Biochemist: The target is 2-amino-4-hydroxy-6-hydroxymethyldihydropteridine pyrophosphokinase, a folate-pathway enzyme, here from Verrucomicrobiae.

Its sequence is: MTTYLALGSNLGDRLENLREARRRLQRLAQSEIASAALYETDPVDCPAGSPPFLNTVVAFETGLAPLALLRETQQIESDLGRAAREARAVNAPRPVDLDLLVCGDQVQDSAELTLPHPRLHERRFVLAPLRDLAPALVPPTHANPVSILLEICPSPETPPVRIAEQW

The starting minibinder, 79 residues long, is: DRVRRRSRDSRYEYWRTIRIIEKLEEAIKDNEEYLAVMISSGHSKSAIRHPKRQLEFYRRALKRAKKRLARLRRKRRRA

Backbone model:
């Protein structure tokens, strides 16, 4: 099933963190990973002085069930977090966030996993890169395609800035 | 940098806000129809929770956009 994941990083070498996460995700994929452009966004709901995020979306085919995929993405986050702590002082935050957005036609509504991502339609920093890959996609439980979801998304902050087409 | 300058233009922001309101009104209508079909098809309250939350989110966004438009109209009258 075609799966879409959001990737975000605002600590350390943000680009290398995203590239390493994609390399690890490739082991879970039954297809070559398609990647959206890179976007830089101002941190929202973060402490003052928080560095900007690099955000993107990737897509790939996988045979993993959504919950199994969630566990694998959590393992990738944990492994990259451990490597960062070993290179630096204790309690470093996670260098990358991996969020499941859409897994085929799957609808999940449990304490462990909600699909489509419950805030998909609220996050311009997710919708912009998702539009790069799948502008005509109508996520399950949604009435509109991603291109429209992005257009109507409220904009309380600076829009995400496309900074690189390829990475 | 030209895109950022255009987004600061009050005339551009005024017409952009009008367009956003029109799109939100269409999206709300589409989501109301989608939700009505789900309810008439006998879906449970838990199954309609996602579309219902989405509709409520768009309704709040529409209210905020209308308030923004009212502020922009007052600014234009004073200019």
């Amino acid at each position: 099933m075609t799966t879409y994941l959001a990737l975000g990083s605002n600590l350390g070498d943000r680009l290398e963190n995203l590239r390493e996460a994609r390399r690890r995700l490739q082991r879970l994929a039954q297809s070559e990973i398609a990647s959206a452009a890179l976007y830089e966004t101002d941190p929202v709901d973060c402490p003052a002085g928080s560095p900007p995020f690099l955000n993107t979306v990737v897509a790939f085919e996988t045979g993993l069930a959504p919950l199994a995929l969630l566990r694998e993405t959590q393992q990738i986050e944990s492994d990259l977090g451990r490597a960062a702590r070993e290179a630096r002082a204790v309690n470093a935050p996670r260098p990358v966030d991996l969020d499941l957005l859409v897994c085929g036609d799957q609808v999940q509504d449990s304490a462990e996993l909600t699909l489509p991502h419950p805030r998909l339609h609220e996050r311009r920093f997710v919708l912009a890169p998702l539009r790069d890959l799948a502008p005509a996609l109508v996520p399950p439980t949604h009435a509109n395609p991603v291109s429209i979801l992005l257009e109507i998304c409220p904009s309380p902050e600076t829009p995400p800035v496309r900074i690189a087409e390829q990475w | 940098d030209r895109v950022r300058r255009r987004s600061r233009d009050s005339r551009y922001e005024y017409w952009r806000t009008i367009r956003i309101i029109e799109k939100l009104e269409e999206a709300i209508k589409d989501n109301e129809e989608y939700l009505a079909v789900m309810i008439s098809s006998g879906h449970s309250k838990s199954a309609i929770r996602h579309p219902k939350r989405q509709l409520e989110f768009y309704r709040r966004a529409l209210k905020r956009a209308k308030k923004r438009l009212a502020r922009l109209r007052r600014k234009r009258r004073r200019a």

Where does it sit?

Structural biologist: Its second and third helices lie against a surface that includes the target's D109 on a strand, H121 and E122 on a helix, the T141 to N144 loop, and the helix bearing I152. Every residue we number above 100 belongs to the target, and the rest to the binder. The structures and binding effects, however believable, are computed rather than measured.

Biochemist: Taking the start as our reference, what does L24->F do in helix 2?

Structural biologist: It comes out behind in the prediction. Leucine only grazes the target's I152, and phenylalanine merely brushes I152 and P154, while binder D30 loses its hydrogen bond to N144. The ring seems to disturb more than it adds.

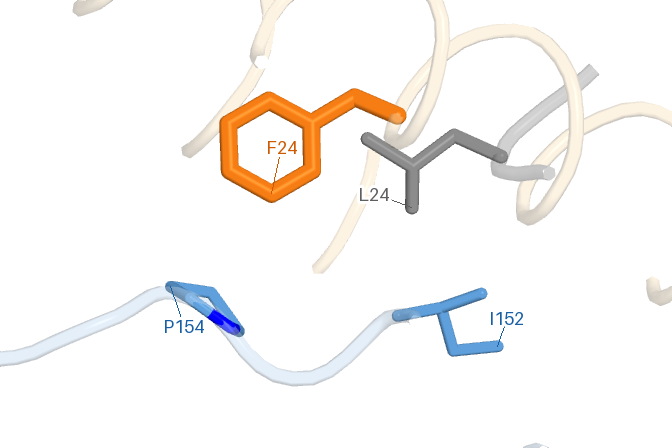
L24->F beside target I152 and P154, with the old side chain gray, the new one orange and target residues blue. Each close-up shows one of several predicted models, with close polar atoms joined by dashes; the text follows the consensus of the predictions, so the two can differ.

Biochemist: And F57->H, in helix 3?

Structural biologist: A large predicted loss. F57 rests against the target's H121, E122 and P154, but with histidine the binder has no reliable placement. A smaller, more polar ring probably cannot replace that packing.

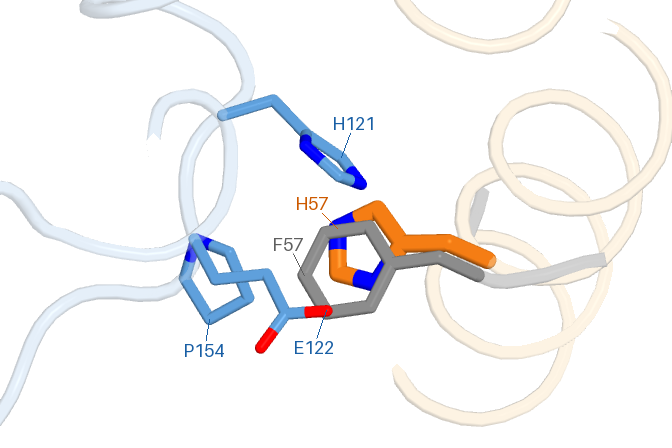
F57->H with target H121, E122 and P154.

Biochemist: What if L24->M accompanies F57->H?

Structural biologist: That design also falls far behind in the prediction, with no convincing bound arrangement. Flexible methionine, at a position that scarcely reaches I152, does not compensate for losing the phenylalanine.

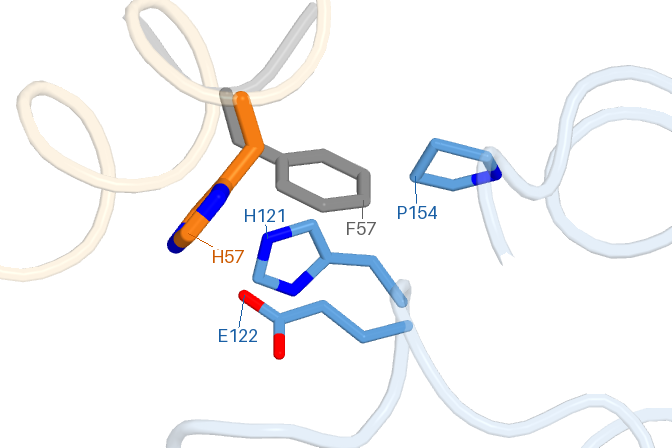
F57->H in the paired design, near target H121, E122 and P154.

Biochemist: How about L24->R with A61->V?

Structural biologist: It is expected to be a much weaker binder. In the reference, L24 skims the target's I152 and A61 skims P154. Added charge and bulk might fit poorly there, but the new complex is too uncertain to blame either substitution.

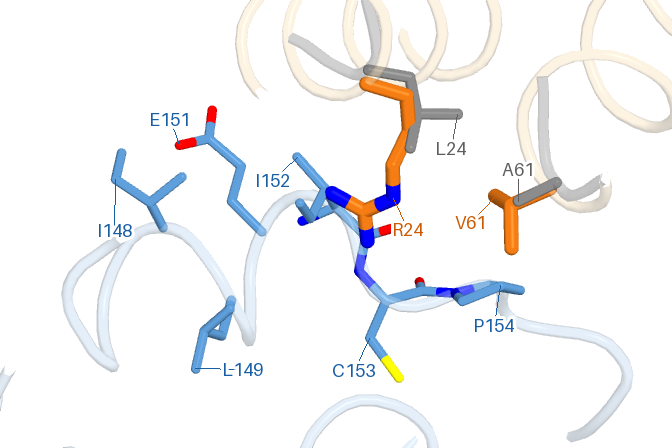
L24->R and A61->V laid onto the earlier pose, near target I148, L149, I152 and P154.

Biochemist: What about A27->Y and D30->Q, both in helix 2?

Structural biologist: A far poorer predicted binder. A27 lies just within reach of the target's N144 and I152, and D30 hydrogen-bonds to N144. Tyrosine may be too big, or glutamine may spoil that bond; without a dependable pose, neither is established.

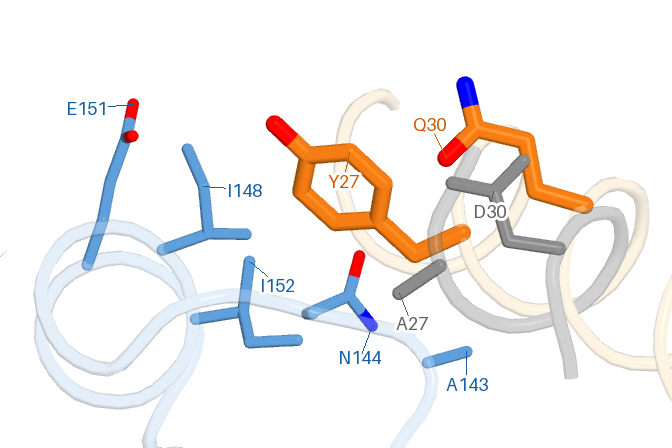
A27->Y and D30->Q with target A143, N144, I148 and I152.

Biochemist: How does Y34->L with S46->T fare?

Structural biologist: It comes out ahead in the prediction and becomes the reference. Leucine in helix 2 keeps tyrosine's packing against the target's T141 and A143 and adds H142, so it may fit the loop more closely. Threonine in helix 3, like serine, hardly meets D109. Binder R53 gains a salt bridge to D109, while Q54 loses a hydrogen bond to T141. The two substitutions' effects cannot be separated.

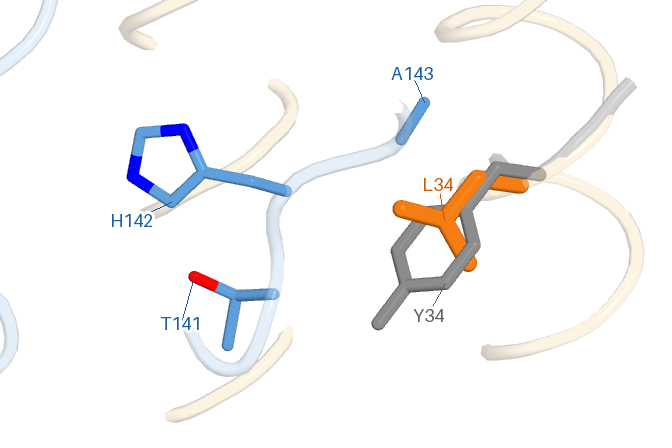
Y34->L against target T141, H142 and A143.

Biochemist: And R53->E with Y58->D, in helix 3?

Structural biologist: The predicted loss is large, and no trustworthy complex emerges. Glutamate puts a negative charge where arginine pairs with the target's D109, and aspartate removes the ring lying against H121 and I152. Repulsion, lost packing or both could be responsible.

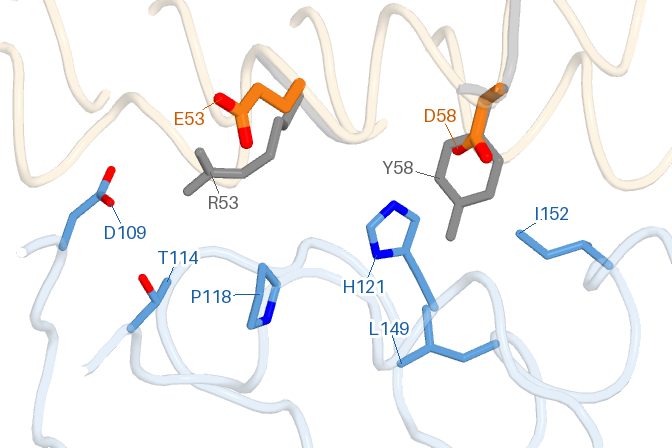
R53->E and Y58->D laid onto the earlier pose, with target D109, H121, L149 and I152.

Biochemist: What happens with L34->F and Q54->M?

Structural biologist: This is a poorer predicted binder. Phenylalanine meets the same loop residues as leucine. Methionine keeps glutamine's packing against the target's H121 and H142 but drops its hydrogen bonds to H142 and the T141 backbone. The binder also shifts, losing the R53 salt bridge and Y58's contact with H121. The missing amide is a plausible cause, though it is not isolated.

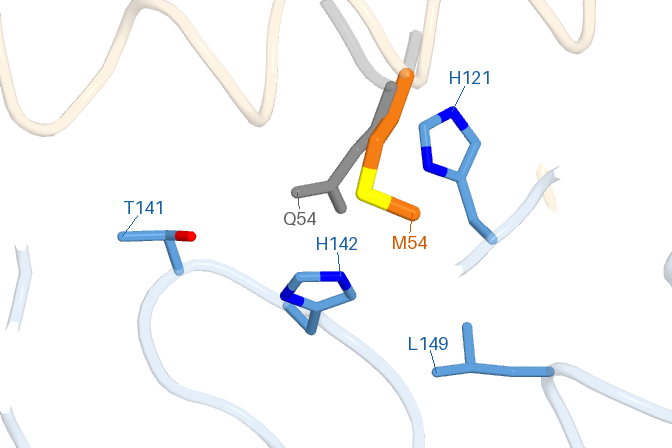
Q54->M among target H121, T141, H142 and L149.

Biochemist: What does A27->V do?

Structural biologist: It gives a predicted gain and is carried forward. Where alanine barely reaches the target's N144 and I152, valine nestles against both. Hydrogen bonds also form from binder N31 to N144 and from Q54 to T141. A compact, branched side chain apparently fills spare room.

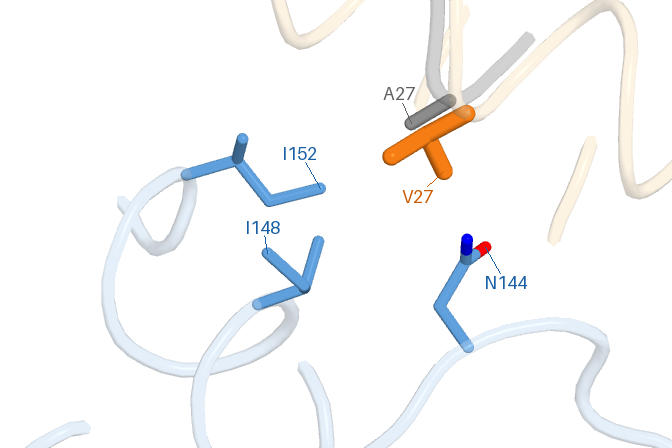
A27->V with target N144, I148 and I152.

Biochemist: And H50->N, in helix 3?

Structural biologist: The prediction is about level, so the reference stays. Histidine hydrogen-bonds to the target's Q108 backbone and leans on T141; asparagine only brushes D109, T114 and P118. The R53 salt bridge and the bond from Q54 to T141 disappear too. The contacts don't explain why this costs so little.

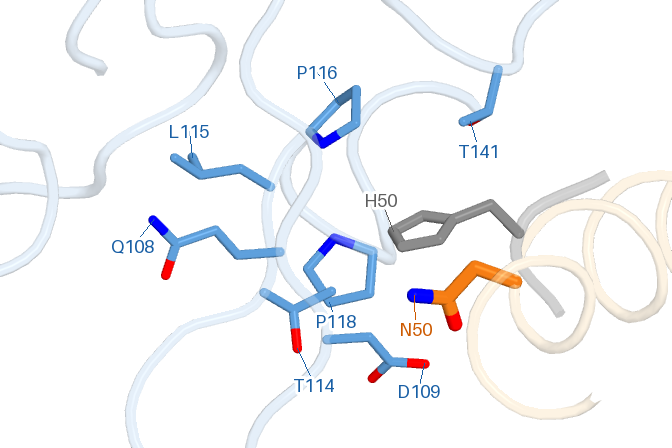
H50->N near target Q108, D109, T114, P118 and T141.

Biochemist: How about V27->S with R53->K?

Structural biologist: That design is expected to be a weaker binder. Serine trades valine's packing for a hydrogen bond to the target's N144, while N31 loses its own. Lysine keeps the positive charge but holds no lasting contact with D109, and binder H50 moves from Q108 and T141 to D109 and T114. Either substitution could account for the decline.

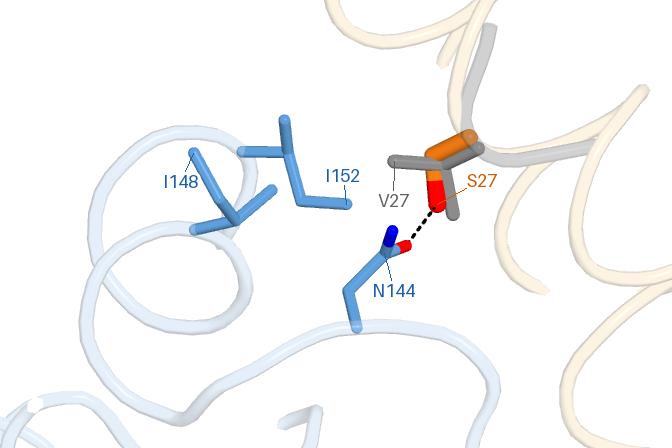
V27->S beside target N144, I148 and I152.

Biochemist: What of P51->T and Y58->F, in helix 3?

Structural biologist: Together they make a better predicted binder, the new reference. Threonine hydrogen-bonds to the backbone of the target's T141, a residue proline only grazes. Phenylalanine retains H121 and I152 and adds L149, suggesting that this largely nonpolar patch suits a ring without a hydroxyl. Binder N31 gains a bond to the A143 backbone, although R19 loses its salt bridge to E151 and L34 its packing against T141. The credit belongs to the pair.

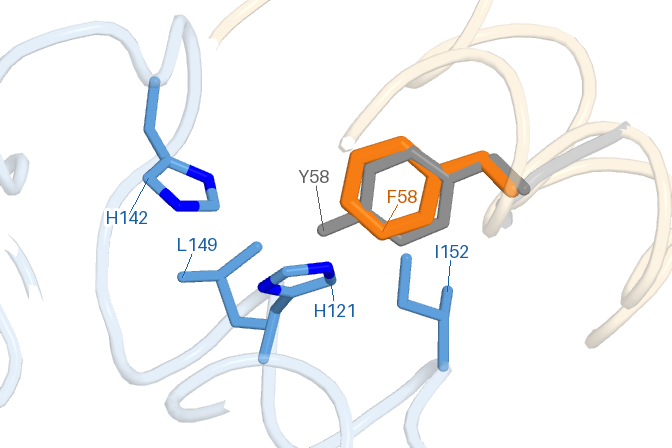
Y58->F with target H121, H142, L149 and I152.

Biochemist: What does F57->Y change?

Structural biologist: Predicted binding is essentially unchanged, and phenylalanine stays. Tyrosine still covers the target's H121 and E122, though not P154. Binder H50 picks up V107, while T46 and Q54 lose packing against D109 and H121, respectively. Given the histidine result, a six-membered ring may be what matters.

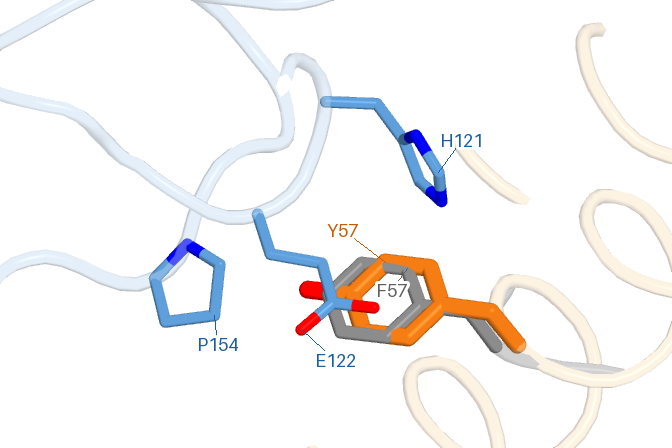
F57->Y against target H121, E122 and P154.

Biochemist: And N31->T together with F57->Y?

Structural biologist: Neither ahead nor behind in the prediction, so neither is kept. Threonine in helix 2 gives up asparagine's hydrogen bonds to the target's A143 backbone and N144, and tyrosine behaves as before. Those bonds may add little, perhaps because water can replace them.

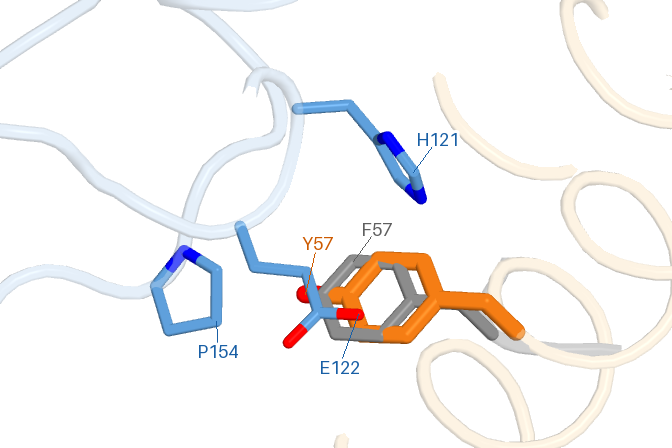
F57->Y in the paired design, beside target H121, E122 and P154.

Biochemist: How does Q54->N compare?

Structural biologist: It is roughly a predicted tie, and glutamine remains. The shorter amide no longer packs against the target's H121, but still hydrogen-bonds to H142 and reaches the T141 backbone. Binder H50 loses its Q108 bond and gains contact with V107. Either amide seems able to serve the loop.

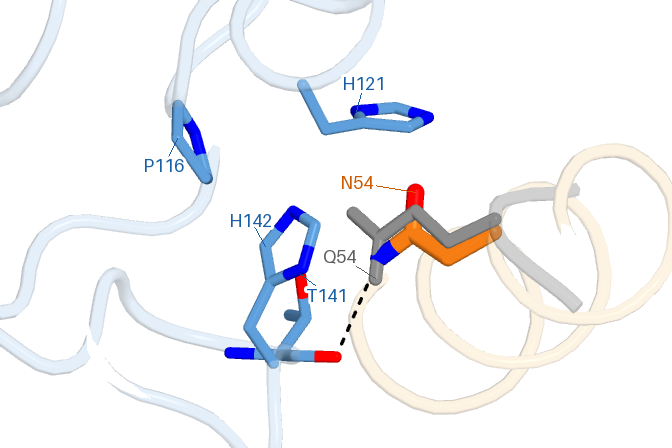
Q54->N with target P116, H121, T141 and H142.

Biochemist: What about H50->N with A61->L?

Structural biologist: It comes out far behind in the prediction. Asparagine loses the Q108 backbone bond and only skims the target's L115, P116 and T141. Leucine presses against P154, where alanine has no stable contact, and binder K23 loses I148. Since H50->N alone is neutral in an earlier reference, suspicion falls on leucine's bulk or on the combination.

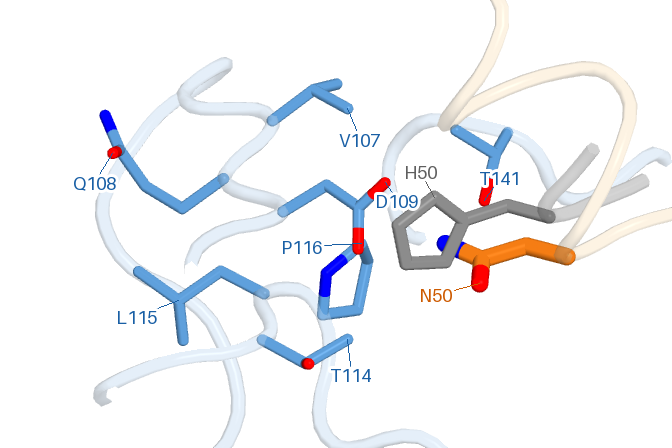
H50->N among target Q108, L115, P116 and T141.

Biochemist: Which design is best overall?

Structural biologist: The one carrying A27->V, Y34->L, S46->T, P51->T and Y58->F. It is a far better predicted binder than the start, with a confidently modelled interface.

Its sequence is: DRVRRRSRDSRYEYWRTIRIIEKLEEVIKDNEELLAVMISSGHSKTAIRHTKRQLEFFRRALKRAKKRLARLRRKRRRA

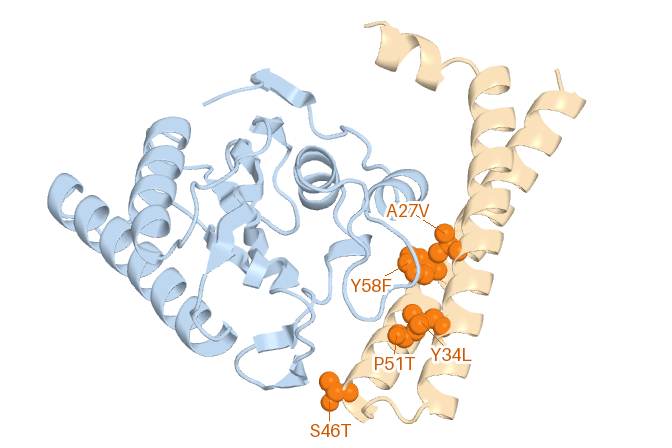
The whole final complex, with the target pale blue, the binder pale orange and side chains that differ from the start as orange spheres.

Biochemist: So what does this target want from a binder?

Structural biologist: The predictions favor six-membered aromatic rings at binder positions 57 and 58, against the target's H121 and its neighbors, and a compact hydrophobic residue at 27, against N144 and I152. Along the target's T141 to N144 loop, they favor an amide at 54, with leucine at 34 and threonine at 51, though those two are supported only by paired substitutions. Arginines at 49 and 53 pair with the target's D109, while the hydrogen bonds from 31 and 50 appear dispensable.

They argue most clearly against histidine at 57. Less certainly, they disfavor extra bulk at 24 and 61, tyrosine or serine at 27, methionine at 54, and acidic side chains at 53 and 58.